The target is a MerR-family DNA-binding transcriptional regulator from the FCB group of bacteria, or possibly one domain of it.

Target sequence: MPEFKINRVYYSISEVSKLTGVEPYVLRYWETEFEQLKPSKNKAGNRIYTNRDIKIIMMIKRLLRDEGYTIEGAKKVLRNYNPDEDPTDITIEDGKVKLSKISDPELRQDLIEIKKILELILSKL

Starting nanobody: QVQLQESGGGLVQPGGSLRLSCAASGSTSSNNIMGWYRQTPGNQRELVATIIIGIPTNYADSLKGRFTISRENAENTVYLQMNSLKPEDTAIYYCKYTQEVNADSGIDYWGQGTQVTVSS

Computed backbone of the complex, before any changes:
């Protein structure tokens, strides 16, 4: 059965923990160390995460747990990471976050070309 | 409540070594952060090192290579090995234990501090 994709705008820390496999106290610690991980807080002081925040968390997790970076090394890598320009999609399978990339070279090339055309039009206005 | 028992401070000559220890007892949990901070008069406490199971250790940049934080397996006892001590390392060293209260908050416990004095 294909998983139904839900357009969730905001997540609690408990939801993010369940989805990413990163414990809440680790997520709170990363917030103190990585300036790019700054989730909003509601009036009760509870964190509100976005899909952008989840991409950052998954990058931190990969760097620290899978690729053996130090905290300092991961900070340097993150300085050059823009999750808004990352083509990776966030999907949920079996209660876990899955990251996927746009892998169709023809589609990617078409999108780049469309962007170039729009930029040219804007420059002539 | 969590209680922290620190030991290992003292007077040492420049170039010497000390090993600090901190044991957490009481209502502890496995989901904790432990670490060492230090404070000189008139200044804020500064990070020395933190340790979390499964996460790389974190050190203040200026202290990397001289100080090593470690944990005795999965115990709530951490150590700070301090080598090549300099007079600038003279401070009160505090153990910190952070425990989860709920998913969005933790509580910090601080030890009473142990004095480290580096002088000839």

The site is mostly helical, presenting target Y25, R28 and Y29, with N46 and R47 on a strand. The binder's CDR1 and CDR2 loops start against the two tyrosines, and CDR3 against the two arginines. Numbering is sequential along each chain and follows no antibody scheme. All structures and outcomes here are computed, with no experimental confirmation.

## Candidate 1

As a result of G54A+N58L, predicted affinity falls. In CDR2, binder N58 hydrogen-bonds to target Y29 and E33 and rests against I71, while binder G54 only grazes target R65. Leucine cannot make those hydrogen bonds, a plausible cause, though alanine may also restrict the loop.

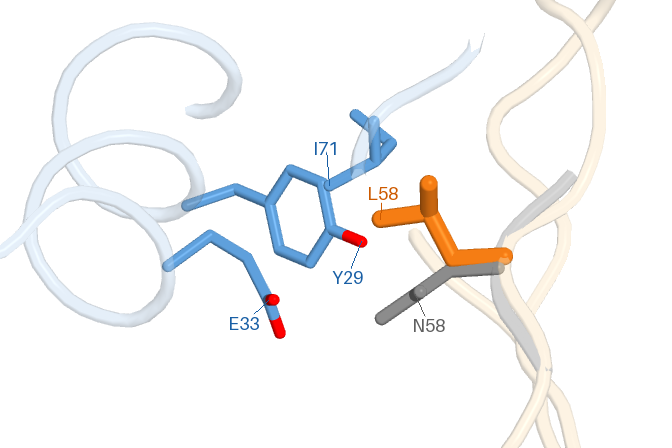
N58L overlaid on the earlier pose, with the old side chain gray, the new one orange, and target Y29, E33 and I71 blue. In every panel, a dashed line is a polar contact in that particular model; the text follows the consensus of the predictions, so the two can differ.

## Candidate 2

The way I see it, I52Y+N58G+S105D is a loss for predicted binding. Binder I52 lies against target Y25 and Y29, and binder S105 has a backbone hydrogen bond with target R28. Tyrosine may crowd the rings, and glycine removes the N58 amide. The variant has no reliable placement, so these remain inferences.

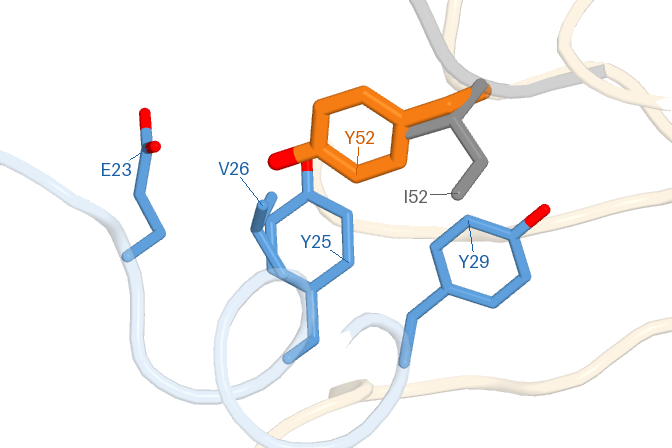
I52Y overlaid on the earlier pose, near target Y25, V26 and Y29.

## Candidate 3

Predicted binding after D104Y: reduced. In CDR3, binder D104 holds target R47 through a salt bridge and backbone hydrogen bonds, and touches I13 and N46. A bulky, neutral ring seems a poor substitute for this short acid.

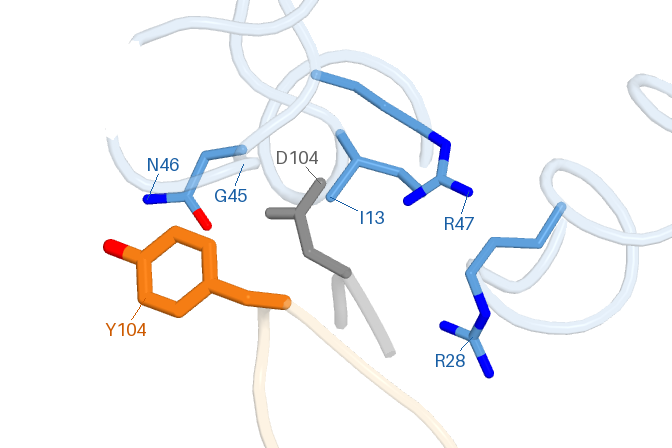
D104Y overlaid on the earlier pose, near target I13, N46 and R47.

## Candidate 4

N31W+I52Y probably impairs binding, going by the prediction. Binder N31 in CDR1 and I52 in CDR2 both lean on target Y25. Aromatic rings can stack, but two larger side chains may not fit around this one.

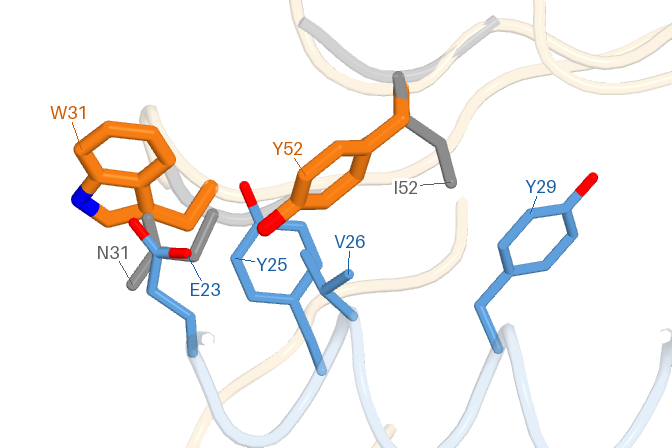
N31W+I52Y overlaid on the earlier pose, near target E23, Y25 and Y29.

## Candidate 5

Predicted affinity after N32L+P56V+G106Q stands below that of the best design so far. Binder P56 in CDR2 rests on target L64, while binder N32 and G106 only skim target Y25 and R28, respectively. Losing proline could loosen CDR2, but the three effects cannot be separated.

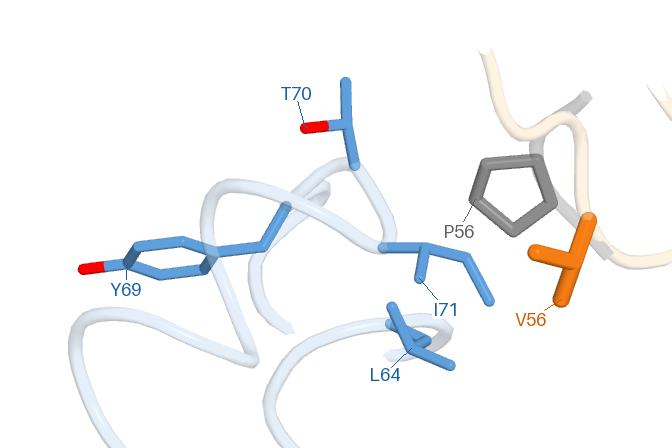
P56V with target L64, Y69, T70 and I71.

## Candidate 6

As a result of I33R+T50W, modelled affinity drops. Binder I33 in CDR1 sits against target Y25 and Y29, and binder T50 in CDR2 hydrogen-bonds to Y29. A long cation and a large indole may overfill this space.

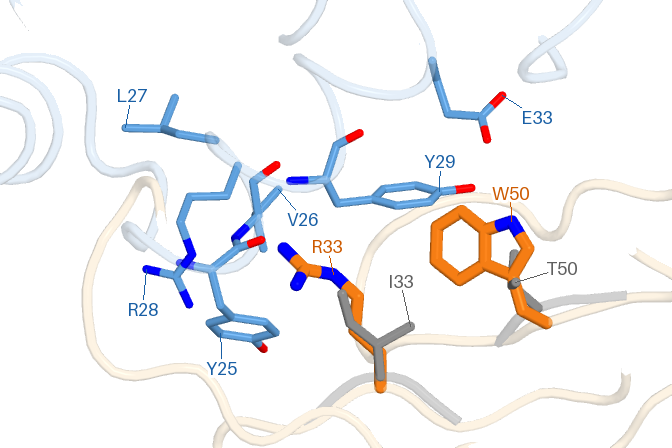
I33R+T50W overlaid on the earlier pose, near target Y25, R28 and Y29.

## Candidate 7

I read D104Q+G106D as a loss for predicted binding. Glutamine can hydrogen-bond but lacks the charge that pairs binder D104 with target R47. The acid added at binder position 106, near target R28, apparently does not compensate.

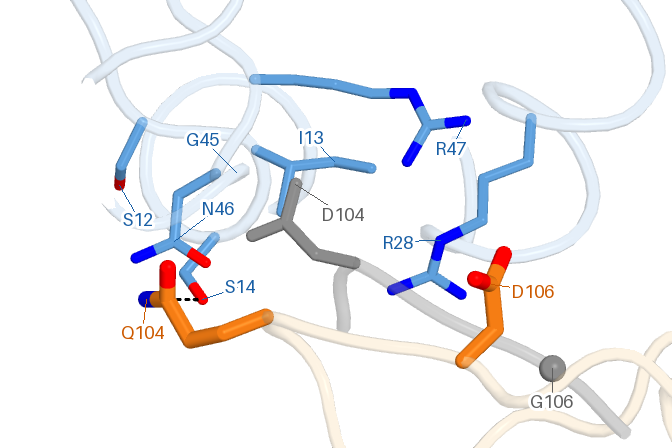
D104Q+G106D with target I13, R28, N46 and R47.

## Candidate 8

Computed binding after S30G+T50N+S105Y: reduced. Binder S30 in CDR1 only brushes target Y25. Asparagine may misalign the hydrogen bond from binder position 50 to target Y29, and tyrosine at 105 may disturb the backbone bond with target R28. Neither idea is tested alone.

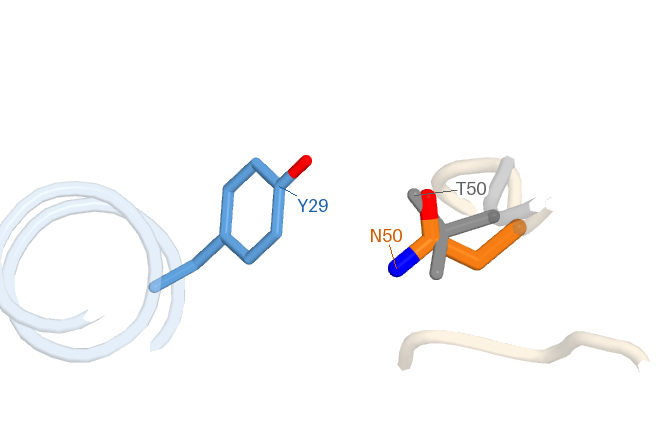
T50N overlaid on the earlier pose, near target Y29.

## Candidate 9

E100F is predicted to impair binding. Binder E100 in CDR3 forms a salt bridge with target R28. Phenylalanine removes the charge, and any ring contact it offers seems insufficient to replace it.

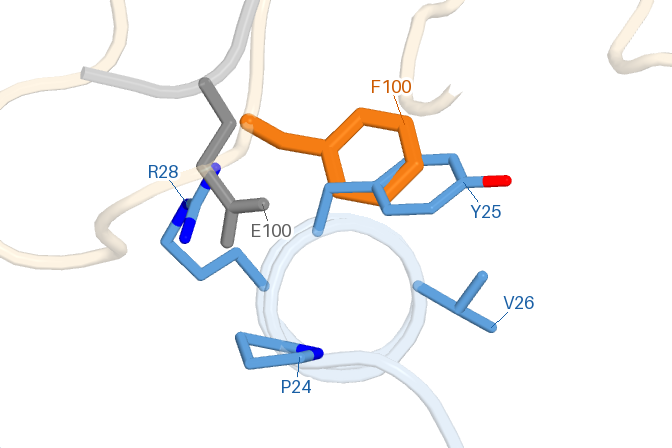
E100F overlaid on the earlier pose, near target P24, Y25 and R28.

## Candidate 10

Predicted affinity after S30N+G106D stands above that of the starting design, and both mutations carry forward. Binder position 30 still only brushes target Y25. Position 106 goes from a glancing contact to a salt bridge with target R28, giving that arginine a second acidic partner. This looks like the likelier contributor, although the mutations arrive together.

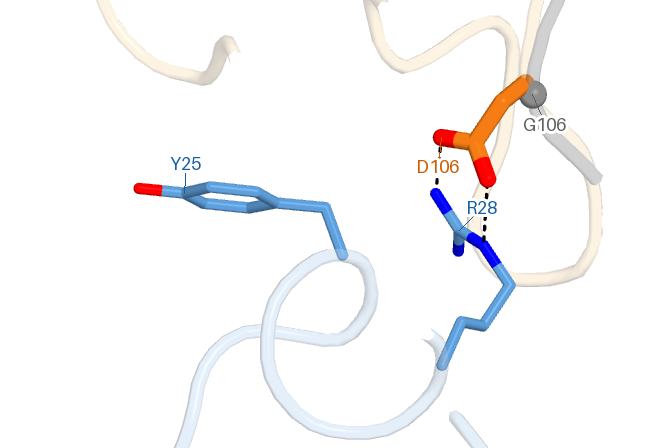
G106D with target Y25 and R28.

## Candidate 11

As a result of N30Y+N32S+D104Y, predicted affinity falls sharply. Binder N30 and N32 have only marginal contact with target Y25, whereas D104 is tied to target R47. Losing that salt bridge is the leading suspect, since D104Y alone is already unfavorable in candidate 3.

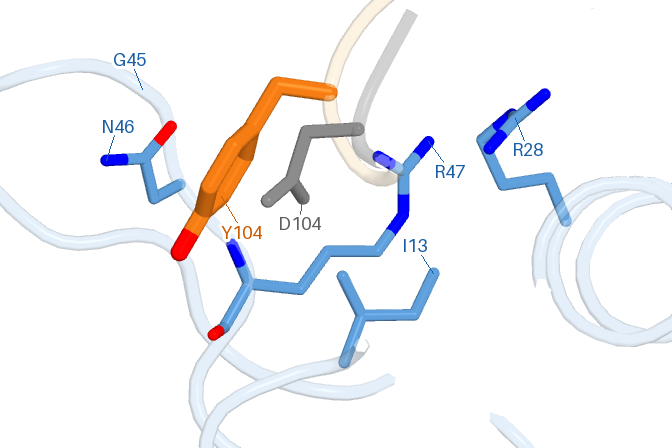
D104Y overlaid on the earlier pose, near target R28, N46 and R47.

## Candidate 12

The way I see it, D106S is a loss for modelled binding. Serine is small and polar but cannot keep the salt bridge to target R28. With binder N30 retained, this single change supports a contribution from the aspartate itself.

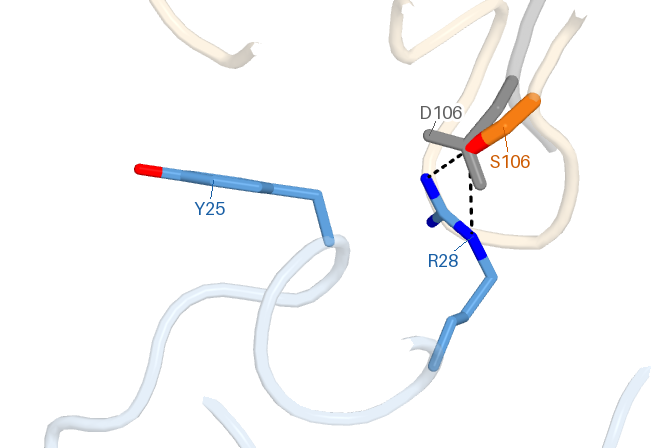
D106S with target Y25 and R28.

## Candidate 13

Predicted binding after E100Y+D106S: greatly reduced. In the best design so far, both binder acids pair with target R28, and E100 also lies against target Y25 and hydrogen-bonds to its backbone. The drop exceeds that of D106S alone, suggesting that each acid contributes.

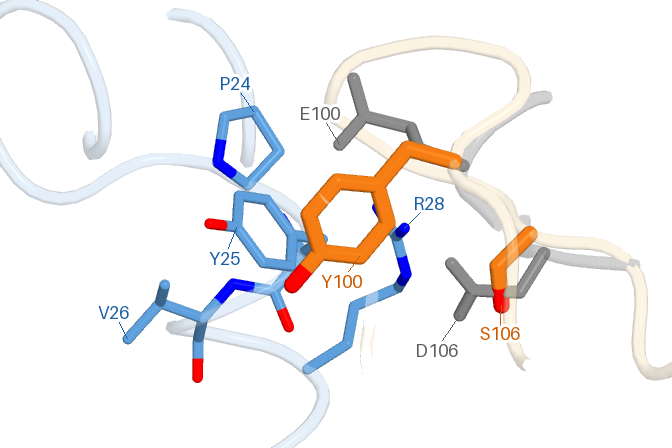
E100Y+D106S overlaid on the earlier pose, near target P24, Y25 and R28.

## Candidate 14

I53D probably improves binding, going by the prediction, and it carries forward. Binder I53 in CDR2 has no consistent target contact, and D53 only just reaches target Y25. The contacts do not explain the gain, though an exposed position may suit a polar side chain better than a greasy one.

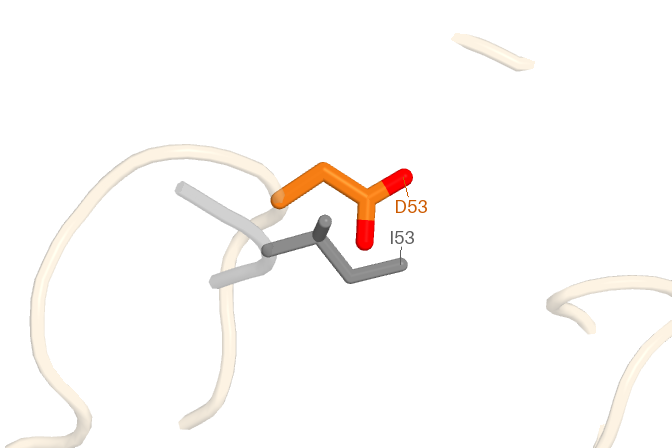
I53D, with no target residue close enough to draw.

## Candidate 15

Computed affinity after T28I+T57V stands far below that of the best design so far. Neither binder T28 in CDR1 nor T57 in CDR2 steadily touches the target, so the contacts offer no explanation. Each mutation removes a hydroxyl that might help shape its loop.

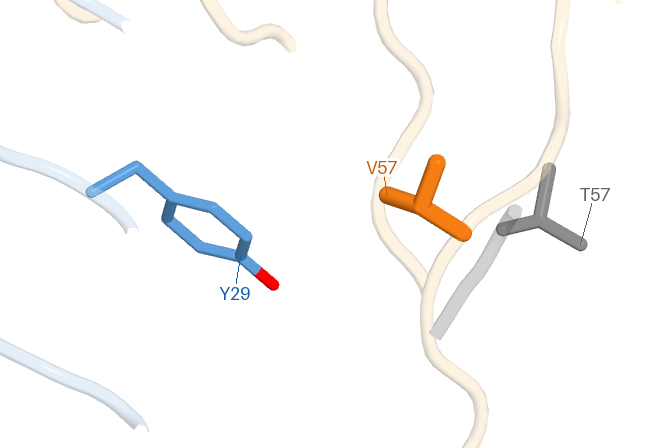
T57V overlaid on the earlier pose, with target Y29.

## Candidate 16

As a result of N31I+T57V, predicted affinity drops steeply. Binder N31 rests against target Y25, and isoleucine makes that position branched and nonpolar. T57V appears in a second large loss, which casts suspicion on it without isolating it.

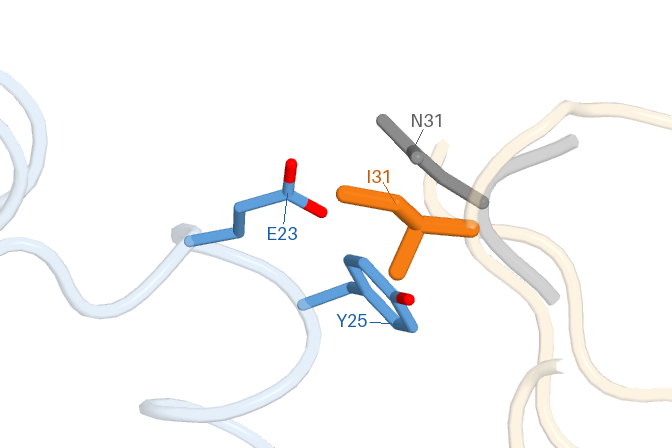
N31I overlaid on the earlier pose, near target E23 and Y25.

## Candidate 17

I read N31I+T57V+D108E as a large loss for predicted binding. The additional mutation lengthens an acid in the binder's CDR3 that has no lasting target contact. It does not rescue the other two.

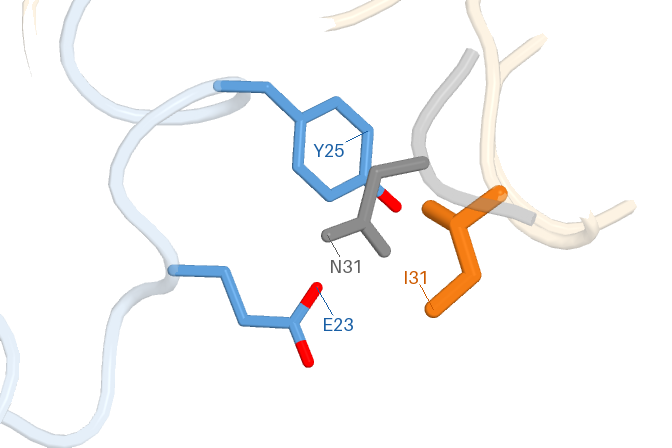
N31I superimposed on the earlier pose, beside target E23 and Y25.

## Candidate 18

Predicted binding after N31I+I55V+D108E: improved, and all three mutations are kept. Binder position 31 gives up its contact with target Y25, position 55 in CDR2 loses its faint touch on target V26 and W30, and position 108 still has no steady partner.

Elsewhere, binder N32 settles against target Y25 and D53 gains a hydrogen bond to it. Binder T50 trades its hydrogen bond with target Y29 for packing, and E100 loses its bond to the Y25 backbone. The loops may be seating differently, but no single mutation can be credited. Since N31I and D108E are tolerated here, T57V becomes the likelier cause of the preceding losses.

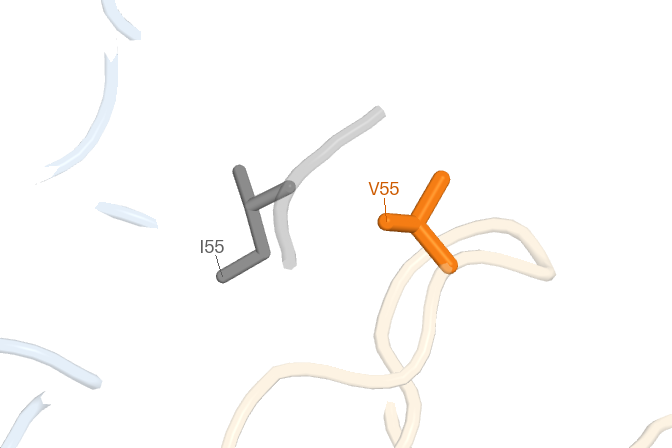
I55V with the old binder overlaid on the new pose and no target residue close enough to draw.

## Final design and preferences of the site

The best design overall is candidate 18, carrying S30N+N31I+I53D+I55V+G106D+D108E. Its predicted binding is far better than that of the start, and its interface is modelled with moderate confidence.

Final sequence: QVQLQESGGGLVQPGGSLRLSCAASGSTSNINIMGWYRQTPGNQRELVATIIDGVPTNYADSLKGRFTISRENAENTVYLQMNSLKPEDTAIYYCKYTQEVNADSDIEYWGQGTQVTVSS

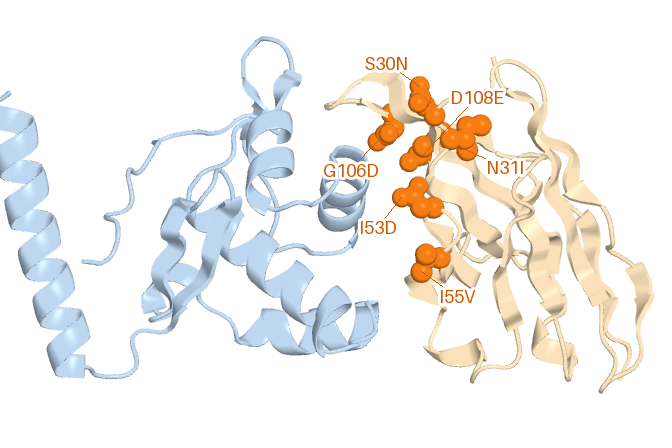
The final complex, with the target pale blue, the binder pale orange, and side chains that differ from the start as orange spheres.

The predictions favor an acidic CDR3 facing the target's arginines. Binder E100 and D106 pair with target R28, supported by backbone hydrogen bonds from binder N102 and A103, while binder D104 pairs with target R47. Every candidate that neutralizes one of these three acids fares worse.

Around target Y25 and Y29, they favor modestly sized binder side chains: N32, I33, T50 and I52 for packing, with D53 hydrogen-bonding to Y25 and N58 to Y29.

On the weaker evidence of combined mutations, they disfavor bulky replacements at binder positions 33, 50 and 52, and removal of the N58 amide. They also favor keeping binder T57, even though it makes no steady contact with the target.